# Editing an antibody against a DUF5666 domain-containing protein

The target is a DUF5666 domain-containing protein from Candidatus Brennerbacteria bacterium CG11_big_fil_rev_8_21_14_0_20_43_10.

Target sequence: MITSLITTASGEVTEISDRTLTLSKEGDTLTILIKEDTPIYQEIPSEEIEGVPTPVGKKEIEFGEIKIGDKVNISCQLKVDGSLEGVDVMVLP

Starting Fv, with heavy chain (HC) and light chain (LC) each numbered sequentially: VH: DVQLQESGPSLVKPSQTLSLTCSVTGDSITSNSWSWIRKFPGNRLEYMGFVGKKGKTYYNPSLKSRISITRDTSKNQYYLDLNSVTTEDTATYYCANFNLVYWGQGTLVTVSA VL: DIVLTQSPATLSVTPGNSVSLSCRASQSILQYLHWYQQKSHESPRLLIKYIVTPVSGIPSRFSGSGSGTDFTLSINSVETEDFGMYFCQQNDKFPLTFGGGTKLEIK

Computed backbone of the complex, before any changes:
Amino acid sequence: MITSLITTASGEVTEISDRTLTLSKEGDTLTILIKEDTPIYQEIPSEEIEGVPTPVGKKEIEFGEIKIGDKVNISCQLKVDGSLEGVDVMVLP
Amino acid sequence: DVQLQESGPSLVKPSQTLSLTCSVTGDSITSNSWSWIRKFPGNRLEYMGFVGKKGKTYYNPSLKSRISITRDTSKNQYYLDLNSVTTEDTATYYCANFNLVYWGQGTLVTVSA
Amino acid sequence: DIVLTQSPATLSVTPGNSVSLSCRASQSILQYLHWYQQKSHESPRLLIKYIVTPVSGIPSRFSGSGSGTDFTLSINSVETEDFGMYFCQQNDKFPLTFGGGTKLEIK
């Protein structure tokens, strides 16, 4: 059984193309596929959200809400073919 | 610029209430949320609770109804009251902002007969 | 509560060598894992936020990695000022919880 490799990629979004994000950090770039079922969160700088209090507020957003220039962290699975696929996305404040 | 400073007694007897003050400078107490954290002997850290920007309080269930966090906006201070203490409450107590970036220097409180 | 398990409890190292400190969460905490340093008689100091993002002013020898439940703090070429306690902390779910710490000490 092939063990999945999962790591966190961090950078600024420089390209968005058909559910693919390109991140840039310090001259390096990575391109990551974000499938339809990959959750995407945006941090809300509020400790008070609907119902139960939480020290970090977050909301789930759609892929189309991600913008060029957004700073993101993406948990990535490295696929056998060498491509990167997002497991979850967080848009940083 | 934001600075926090704990103050209060260093010795409390079992069954009494442990009361601490955190003085905040460089920010208004109503502009942020503020936390209490403690560090036990042996280096275990426990998040005790916080008071939000609008004054609502949130407490670690491990402290049940023993804990109360309050604030005084006119003095720019917030407070910890921990009731019915035992020797197991001996710890260094820290105040900190909500996201735990700014911490006070800590104050050791010993609970002993 | 989300339990964070740090290993090893104590790590002895000669200055100049590199080390890795482990933190494992009892369930996924997404990106909400942060690292703190605490030296003797000092308050905790935030080093790395959101798994990988160093706080301004933190030496570049500190870096974070991992995701979900398995996280690592790496210190490349340890310096004498680096000795002390290191804690991971999660804020995905209330209450906030800390790992048990790793003591980094001189060999």

Every structure and binding outcome here is a computed prediction, with no measurement behind it.

## Step 1: HC S33Q, HC K56H, LC F94I

Problem: Classify this variant's predicted effect as affinity-enhancing, affinity-reducing or neutral.

Solution: About neutral, so the starting design stays. In CDR-H1, HC Q33 trades serine's hydrogen bond to target E47 for one to the target I49 backbone. HC 56 gives up only a marginal contact, and LC I94 still covers target P55. The exchanges seem to balance.

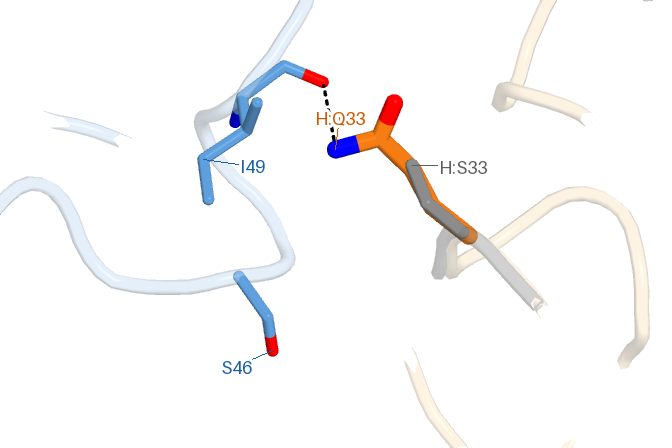
HC S33Q near target S46 and I49, with the old binder laid onto the new pose (old side chain gray, new orange, target blue). Only one of the repeated predictions is pictured each time, with dashes for its possible hydrogen bonds; the text counts only contacts that most of the models share.

## Step 2: LC Y50E, LC N91S, LC L96E

Problem: Is this variant predicted to outperform the best design so far?

Solution: No, it falls far behind, with no reliable pose. LC Y50, in CDR-L2, hydrogen-bonds to target E43 and lies against target M90 and L92. A glutamate there could repel E43, while LC E96 puts charge where leucine meets target P55.

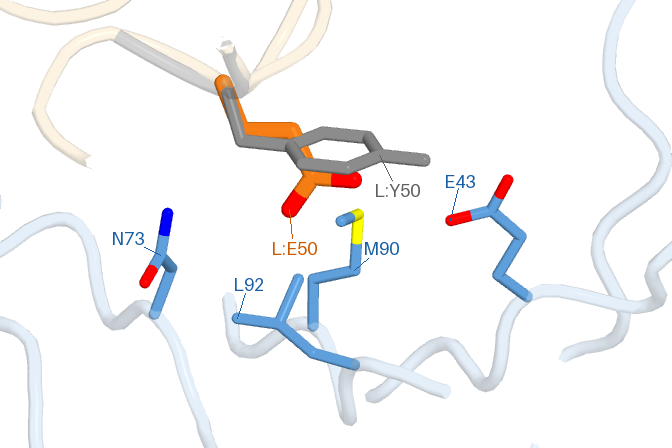
LC Y50E overlaid on the earlier pose, with target E43, N73, M90 and L92.

## Step 3: HC S33Y, HC K56R, LC Y32E, LC Y50L

Problem: What do these edits do to predicted affinity?

Solution: They lower it. In CDR-L1, LC E32 forms a salt bridge with target K58 but gives up tyrosine's packing against target V56 and M90. LC L50 keeps M90 and loses target E43 and L92, while neither new HC side chain engages firmly. Ion pairs may be poor compensation for two aromatic rings.

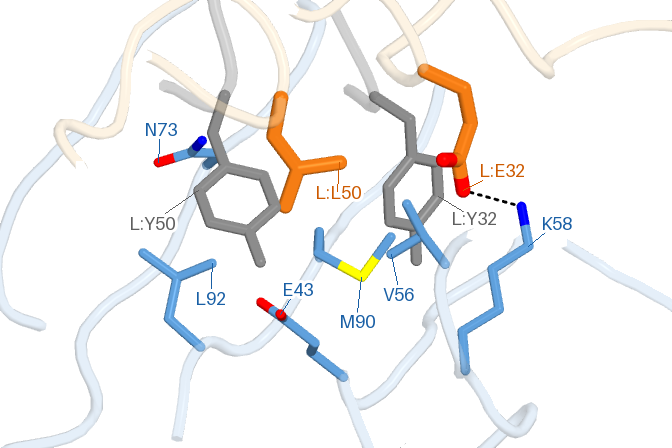
LC Y50L and LC Y32E with target E43, V56, K58, M90 and L92.

## Step 4: LC Y50R, LC D92Y

Problem: Does this pair bring a predicted gain in affinity?

Solution: No, it is about unchanged, and the pair is dropped. LC R50 forms a salt bridge with target E43 and still reaches target L92, though not M90. In CDR-L3, LC Y92 loses aspartate's salt bridge to target K58. One ion pair plausibly offsets the other.

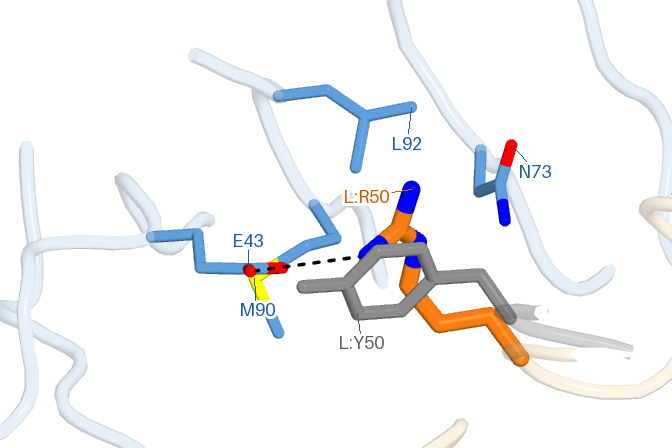
LC Y50R with target E43, N73, M90 and L92.

## Step 5: LC Y50I, LC K93R

Problem: Is the modelled effect affinity-enhancing, affinity-reducing or neutral?

Solution: Strongly affinity-reducing, and the pose becomes uncertain. Isoleucine cannot hydrogen-bond to target E43 as LC Y50 does. LC K93 has no stable contact to lose, which makes the tyrosine the likelier explanation, though this pair cannot prove it.

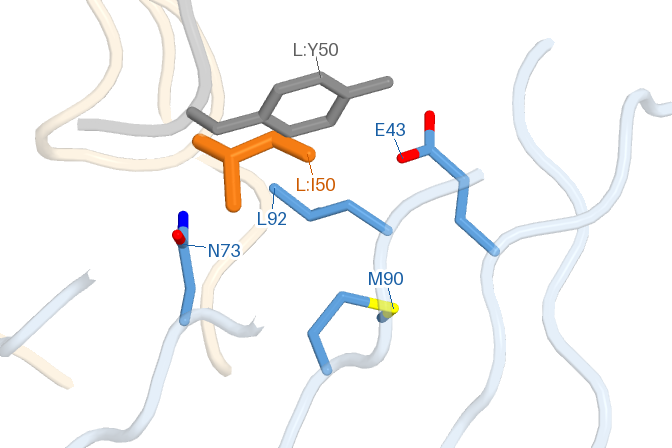
LC Y50I with target E43, N73, M90 and L92.

## Step 6: HC F98I, LC Q31Y

Problem: Should this variant outperform the best design so far at binding?

Solution: No, it is predicted to do far worse, without a dependable pose. LC Q31 hydrogen-bonds to target S75 and D88 and rests against target N73 and M90, a site tyrosine may crowd. In CDR-H3, HC F98I also removes a ring touching target E47 and P55.

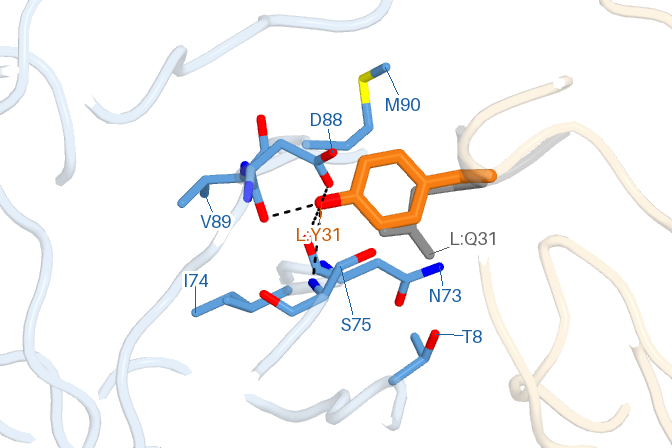
LC Q31Y with target N73, S75, D88 and M90.

## Step 7: HC S33N, HC F98R, LC I51V, LC F94W

Problem: What happens to computed affinity with these edits?

Solution: It rises, making this the best design so far. HC R98 replaces ring packing with hydrogen bonds to the backbone of target P55 and V56; arginine's long reach and multiple donors suit exposed loop carbonyls. HC N33 shifts from target E47 to S46, LC V51 settles against target T8, and LC W94 keeps target P55 covered. All four carry forward, with their individual shares unknown.

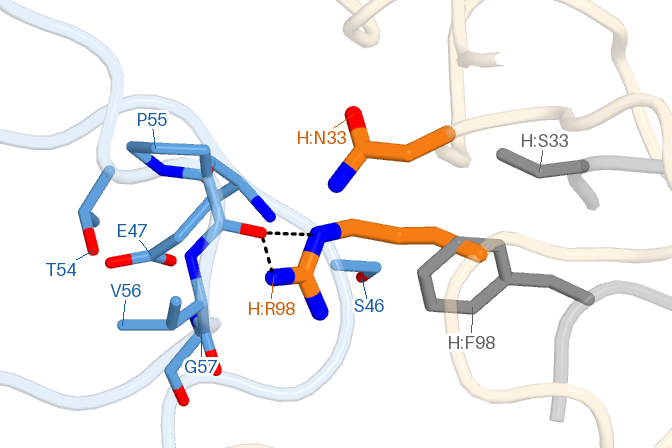
HC F98R and HC S33N with target S46, E47, P55 and V56.

## Step 8: HC G52N, HC R98K, LC Y50F, LC N91F

Problem: Are these expected to be gain-of-affinity edits?

Solution: No, predicted affinity drops sharply and no convincing pose emerges. Lysine may not reproduce HC R98's backbone bonds, and LC F91 lacks the amide that now bonds to the target V56 backbone. LC Y50 loses its hydroxyl and HC G52 gains a side chain, so the cause is unresolved.

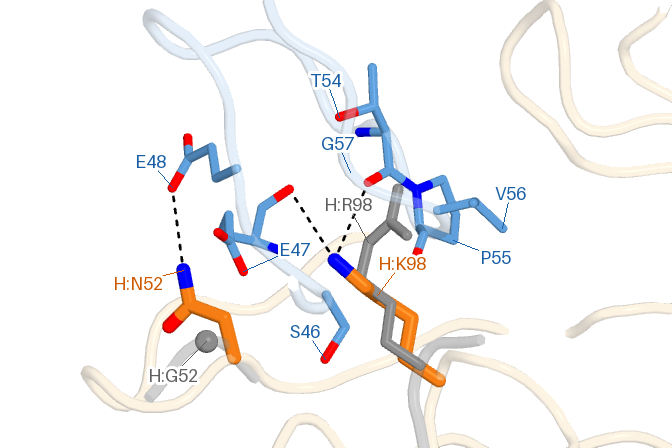
HC R98K and HC G52N with target S46, E47, P55 and V56.

## Step 9: LC V51L, LC K93R, LC W94F

Problem: Classify the predicted effect on affinity: enhancing, reducing or neutral.

Solution: Reducing, by a wide margin. LC F94 only grazes target P55, where tryptophan packs against it. LC L51 still meets target T8, LC R93 holds nothing steadily, and LC S67 loses contact with target T7 and S75. These modest shifts do not fully explain the drop.

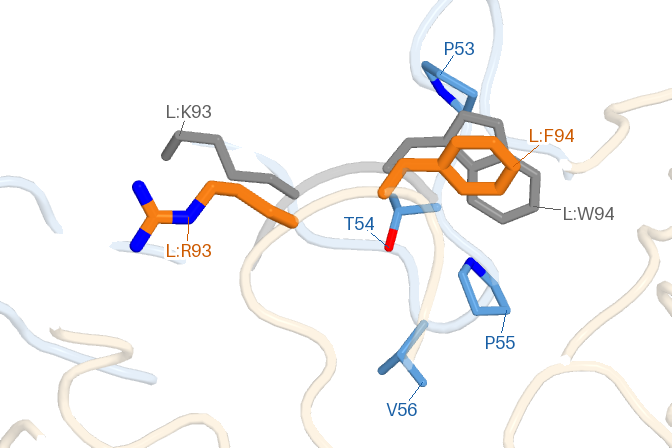
LC W94F and LC K93R with target P53, T54, P55 and V56.

## Step 10: HC G52K, LC Q31N, LC Y32M

Problem: Does this variant beat the best design so far in predicted binding?

Solution: No, it does much worse, and its placement is unreliable. Asparagine may be too short for LC Q31's bonds to target N73 and D88. Methionine removes the LC Y32 ring from target Y41, K58 and M90, and HC G52K adds bulk to CDR-H2.

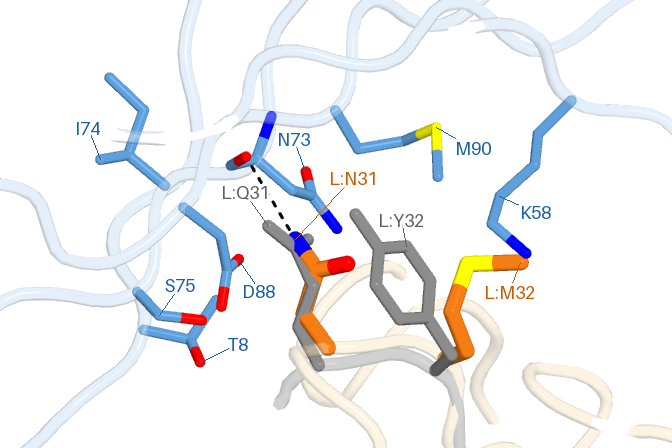
LC Q31N and LC Y32M with target K58, N73, D88 and M90.

## Step 11: HC K56F, HC Y58F, LC Q31L

Problem: What does this trio do to predicted affinity?

Solution: It raises it greatly, and all three edits join the best design so far. LC L31 exchanges glutamine's hydrogen bonds for packing against target T8, N73, I74 and M90, suggesting that a nonpolar side chain fits this partly polar sheet. In CDR-H2, HC F56 adds target E47 to its P53 contact, and HC F58 spans target P53, T54 and P55. The backbones of HC K53, K54 and F56 now hydrogen-bond to target E47. Either chain could drive the gain.

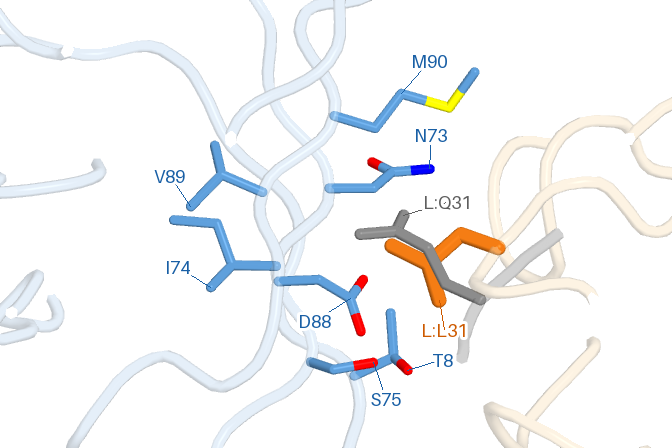
LC Q31L with target T8, N73, I74 and M90.

## Step 12: LC Y50H, LC D92Y

Problem: Is this a gain-of-affinity pair in the predictions?

Solution: No, it is a large loss, with no trustworthy pose. Histidine is shorter than LC Y50 and may not span target E43, M90 and L92. LC D92Y again removes the salt bridge to target K58, this time without the arginine that may have compensated in step 4.

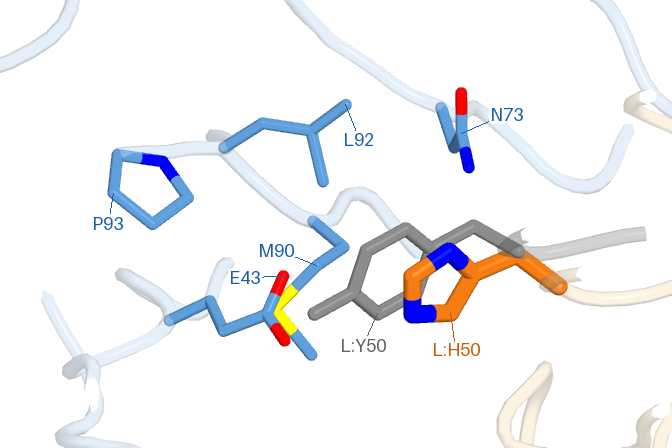
LC Y50H with target E43, N73, M90 and L92.

## Step 13: HC G52R, HC F56L

Problem: Do these edits enhance, reduce or preserve modelled affinity?

Solution: They reduce it severely. HC R52 reaches target I49 and E50, but HC L56 lets go of the target, and the backbone bonds from HC 53, 54 and 56 to target E47 vanish. The new contacts apparently cannot replace that grip.

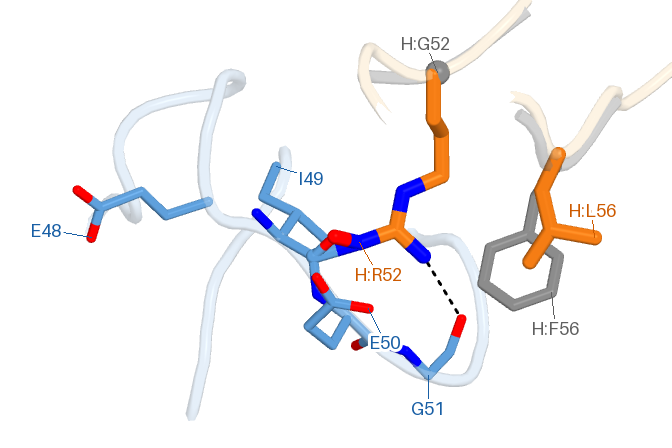
HC G52R and HC F56L near target E48, I49, E50 and G51, with the old binder laid onto the new pose.

## Step 14: LC Y32F, LC N91S

Problem: Is this variant expected to outperform the best design so far?

Solution: Yes, and both edits are kept. LC F32 retains target K58 and M90 and adds target Y41, suggesting that the ring matters here more than the hydroxyl. LC 91 makes only glancing contact before and after. HC K54 also gains a hydrogen bond to the target E48 backbone.

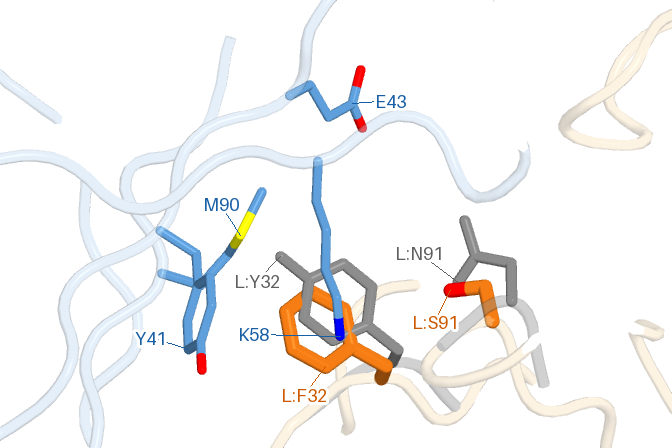
LC Y32F and LC N91S with target Y41, E43, K58 and M90.

## Step 15: HC F56K, LC L30Y, LC F32W, LC V51Q

Problem: How does predicted affinity respond to these edits?

Solution: It falls steeply. HC K56 engages target E50 instead of E47 and E48, and HC F50 and K53 lose target E47 too. LC Y30 loses target Y41, whereas LC W32 keeps phenylalanine's partners and LC Q51 hydrogen-bonds to target T8. The disturbed E47 site is a plausible cause.

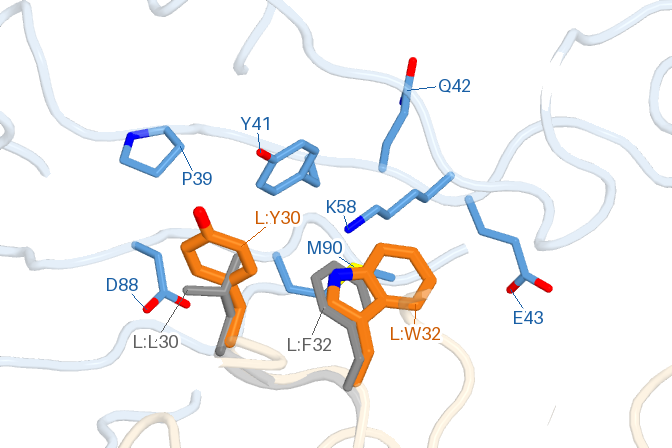
LC F32W and LC L30Y with target Y41, K58, D88 and M90.

## Step 16: HC G52S, HC K53R

Problem: Do these edits yield a computed gain in affinity?

Solution: No, they reduce it greatly. HC S52, like glycine, hardly meets target E47. HC R53 loses lysine's packing on target S46 and its backbone bond to E47, and HC G55 loses its E47 bond too. Even conservative edits seem able to unsettle this loop.

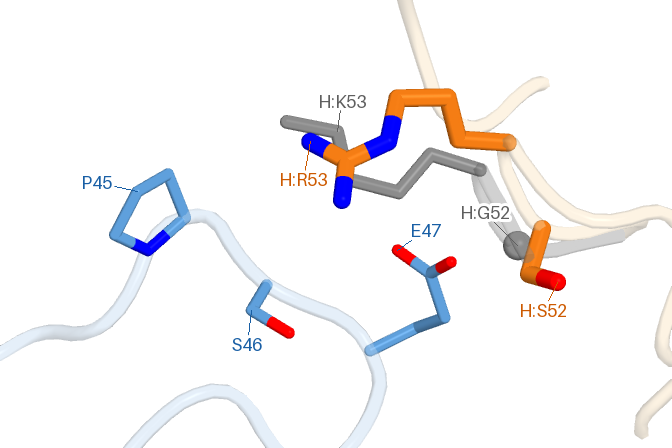
HC K53R and HC G52S with target P45, S46 and E47.

## Step 17: HC G52E, LC L31I

Problem: Classify this pair as affinity-enhancing, affinity-reducing or neutral in the model.

Solution: Heavily affinity-reducing. LC I31 misses target T8, I74 and V89, which leucine reaches, perhaps because isoleucine branches closer to the backbone. HC E52 finds no lasting partner and brings negative charge toward an acidic target loop, while HC K53 loses its backbone bond to target E47.

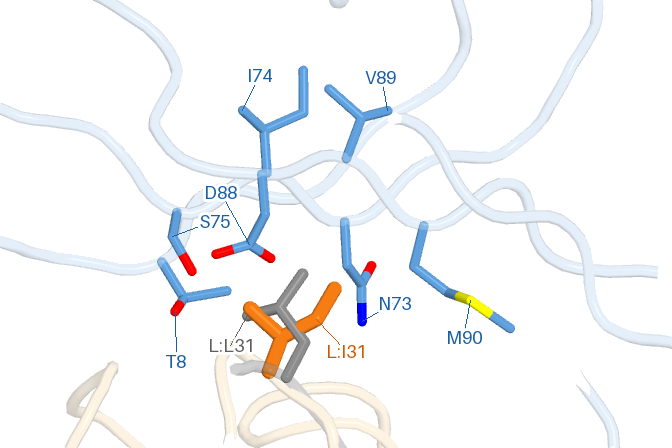
LC L31I with target T8, N73, I74, V89 and M90.

## Step 18: HC K53D, HC F56L, LC L31F, LC F32V

Problem: Does this variant outperform the best design so far in predicted binding?

Solution: No, it trails badly. HC D53 sits close to the like-charged target E47, and HC L56 loses that residue. LC F31 keeps most of leucine's contacts, but the smaller LC V32 holds only target M90, giving up Y41 and K58. Repulsion and lost packing probably combine.

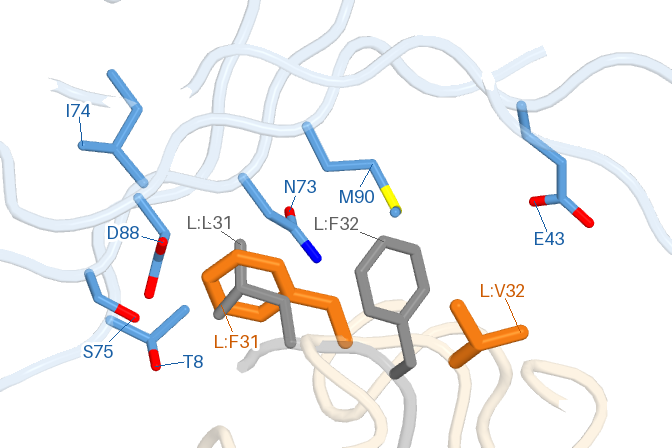
LC L31F and LC F32V with target T8, N73, S75, D88 and M90.

## The resulting design

The best design overall comes from step 14, with a confidently modelled interface and far better predicted binding than the start. It carries HC S33N, K56F, Y58F and F98R, and LC Q31L, Y32F, I51V, N91S and F94W.

Final sequence: VH: DVQLQESGPSLVKPSQTLSLTCSVTGDSITSNNWSWIRKFPGNRLEYMGFVGKKGFTFYNPSLKSRISITRDTSKNQYYLDLNSVTTEDTATYYCANRNLVYWGQGTLVTVSA VL: DIVLTQSPATLSVTPGNSVSLSCRASQSILLFLHWYQQKSHESPRLLIKYVVTPVSGIPSRFSGSGSGTDFTLSINSVETEDFGMYFCQQSDKWPLTFGGGTKLEIK

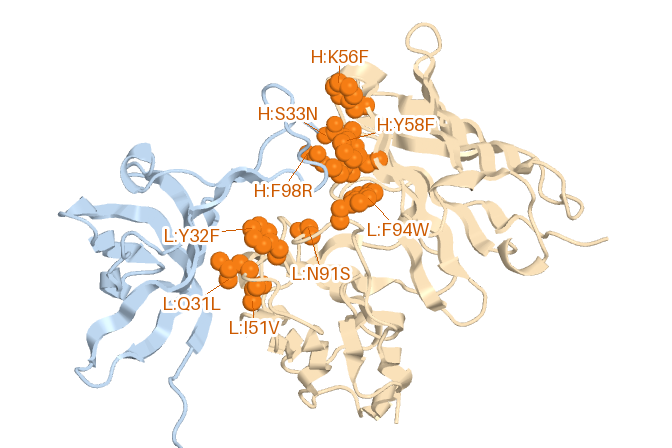
The final complex, with the target pale blue, the binder pale orange and the changed side chains as orange spheres.

## What this target wants

Every step combines edits, so these preferences are inferences.

On the target's sheet, the predictions favor leucine at LC 31 against T8, N73, I74 and M90, and phenylalanine at LC 32 against Y41, K58 and M90. They favor tyrosine at LC 50, which both bonds to target E43 and covers M90 and L92. Only arginine, which also pairs with E43, replaces it in a variant that holds level. LC D92 supplies a counter-charge for target K58.

Along the target's long loop, they favor CDR-H2 backbone bonds to E47, lysines at HC 53 and 54, and aromatic rings at HC 56, HC 58 and LC 94 against target E47, E48, P53 and P55. HC N33 and R98 donate hydrogen bonds to the loop's backbone, ending up at target P45 and at I44 and S46, respectively.

The predictions argue against replacing HC G52, since every variant that does so fares far worse. They also disfavor acidic side chains near target E43 or E47, and giving up the rings at LC 32 or HC 56.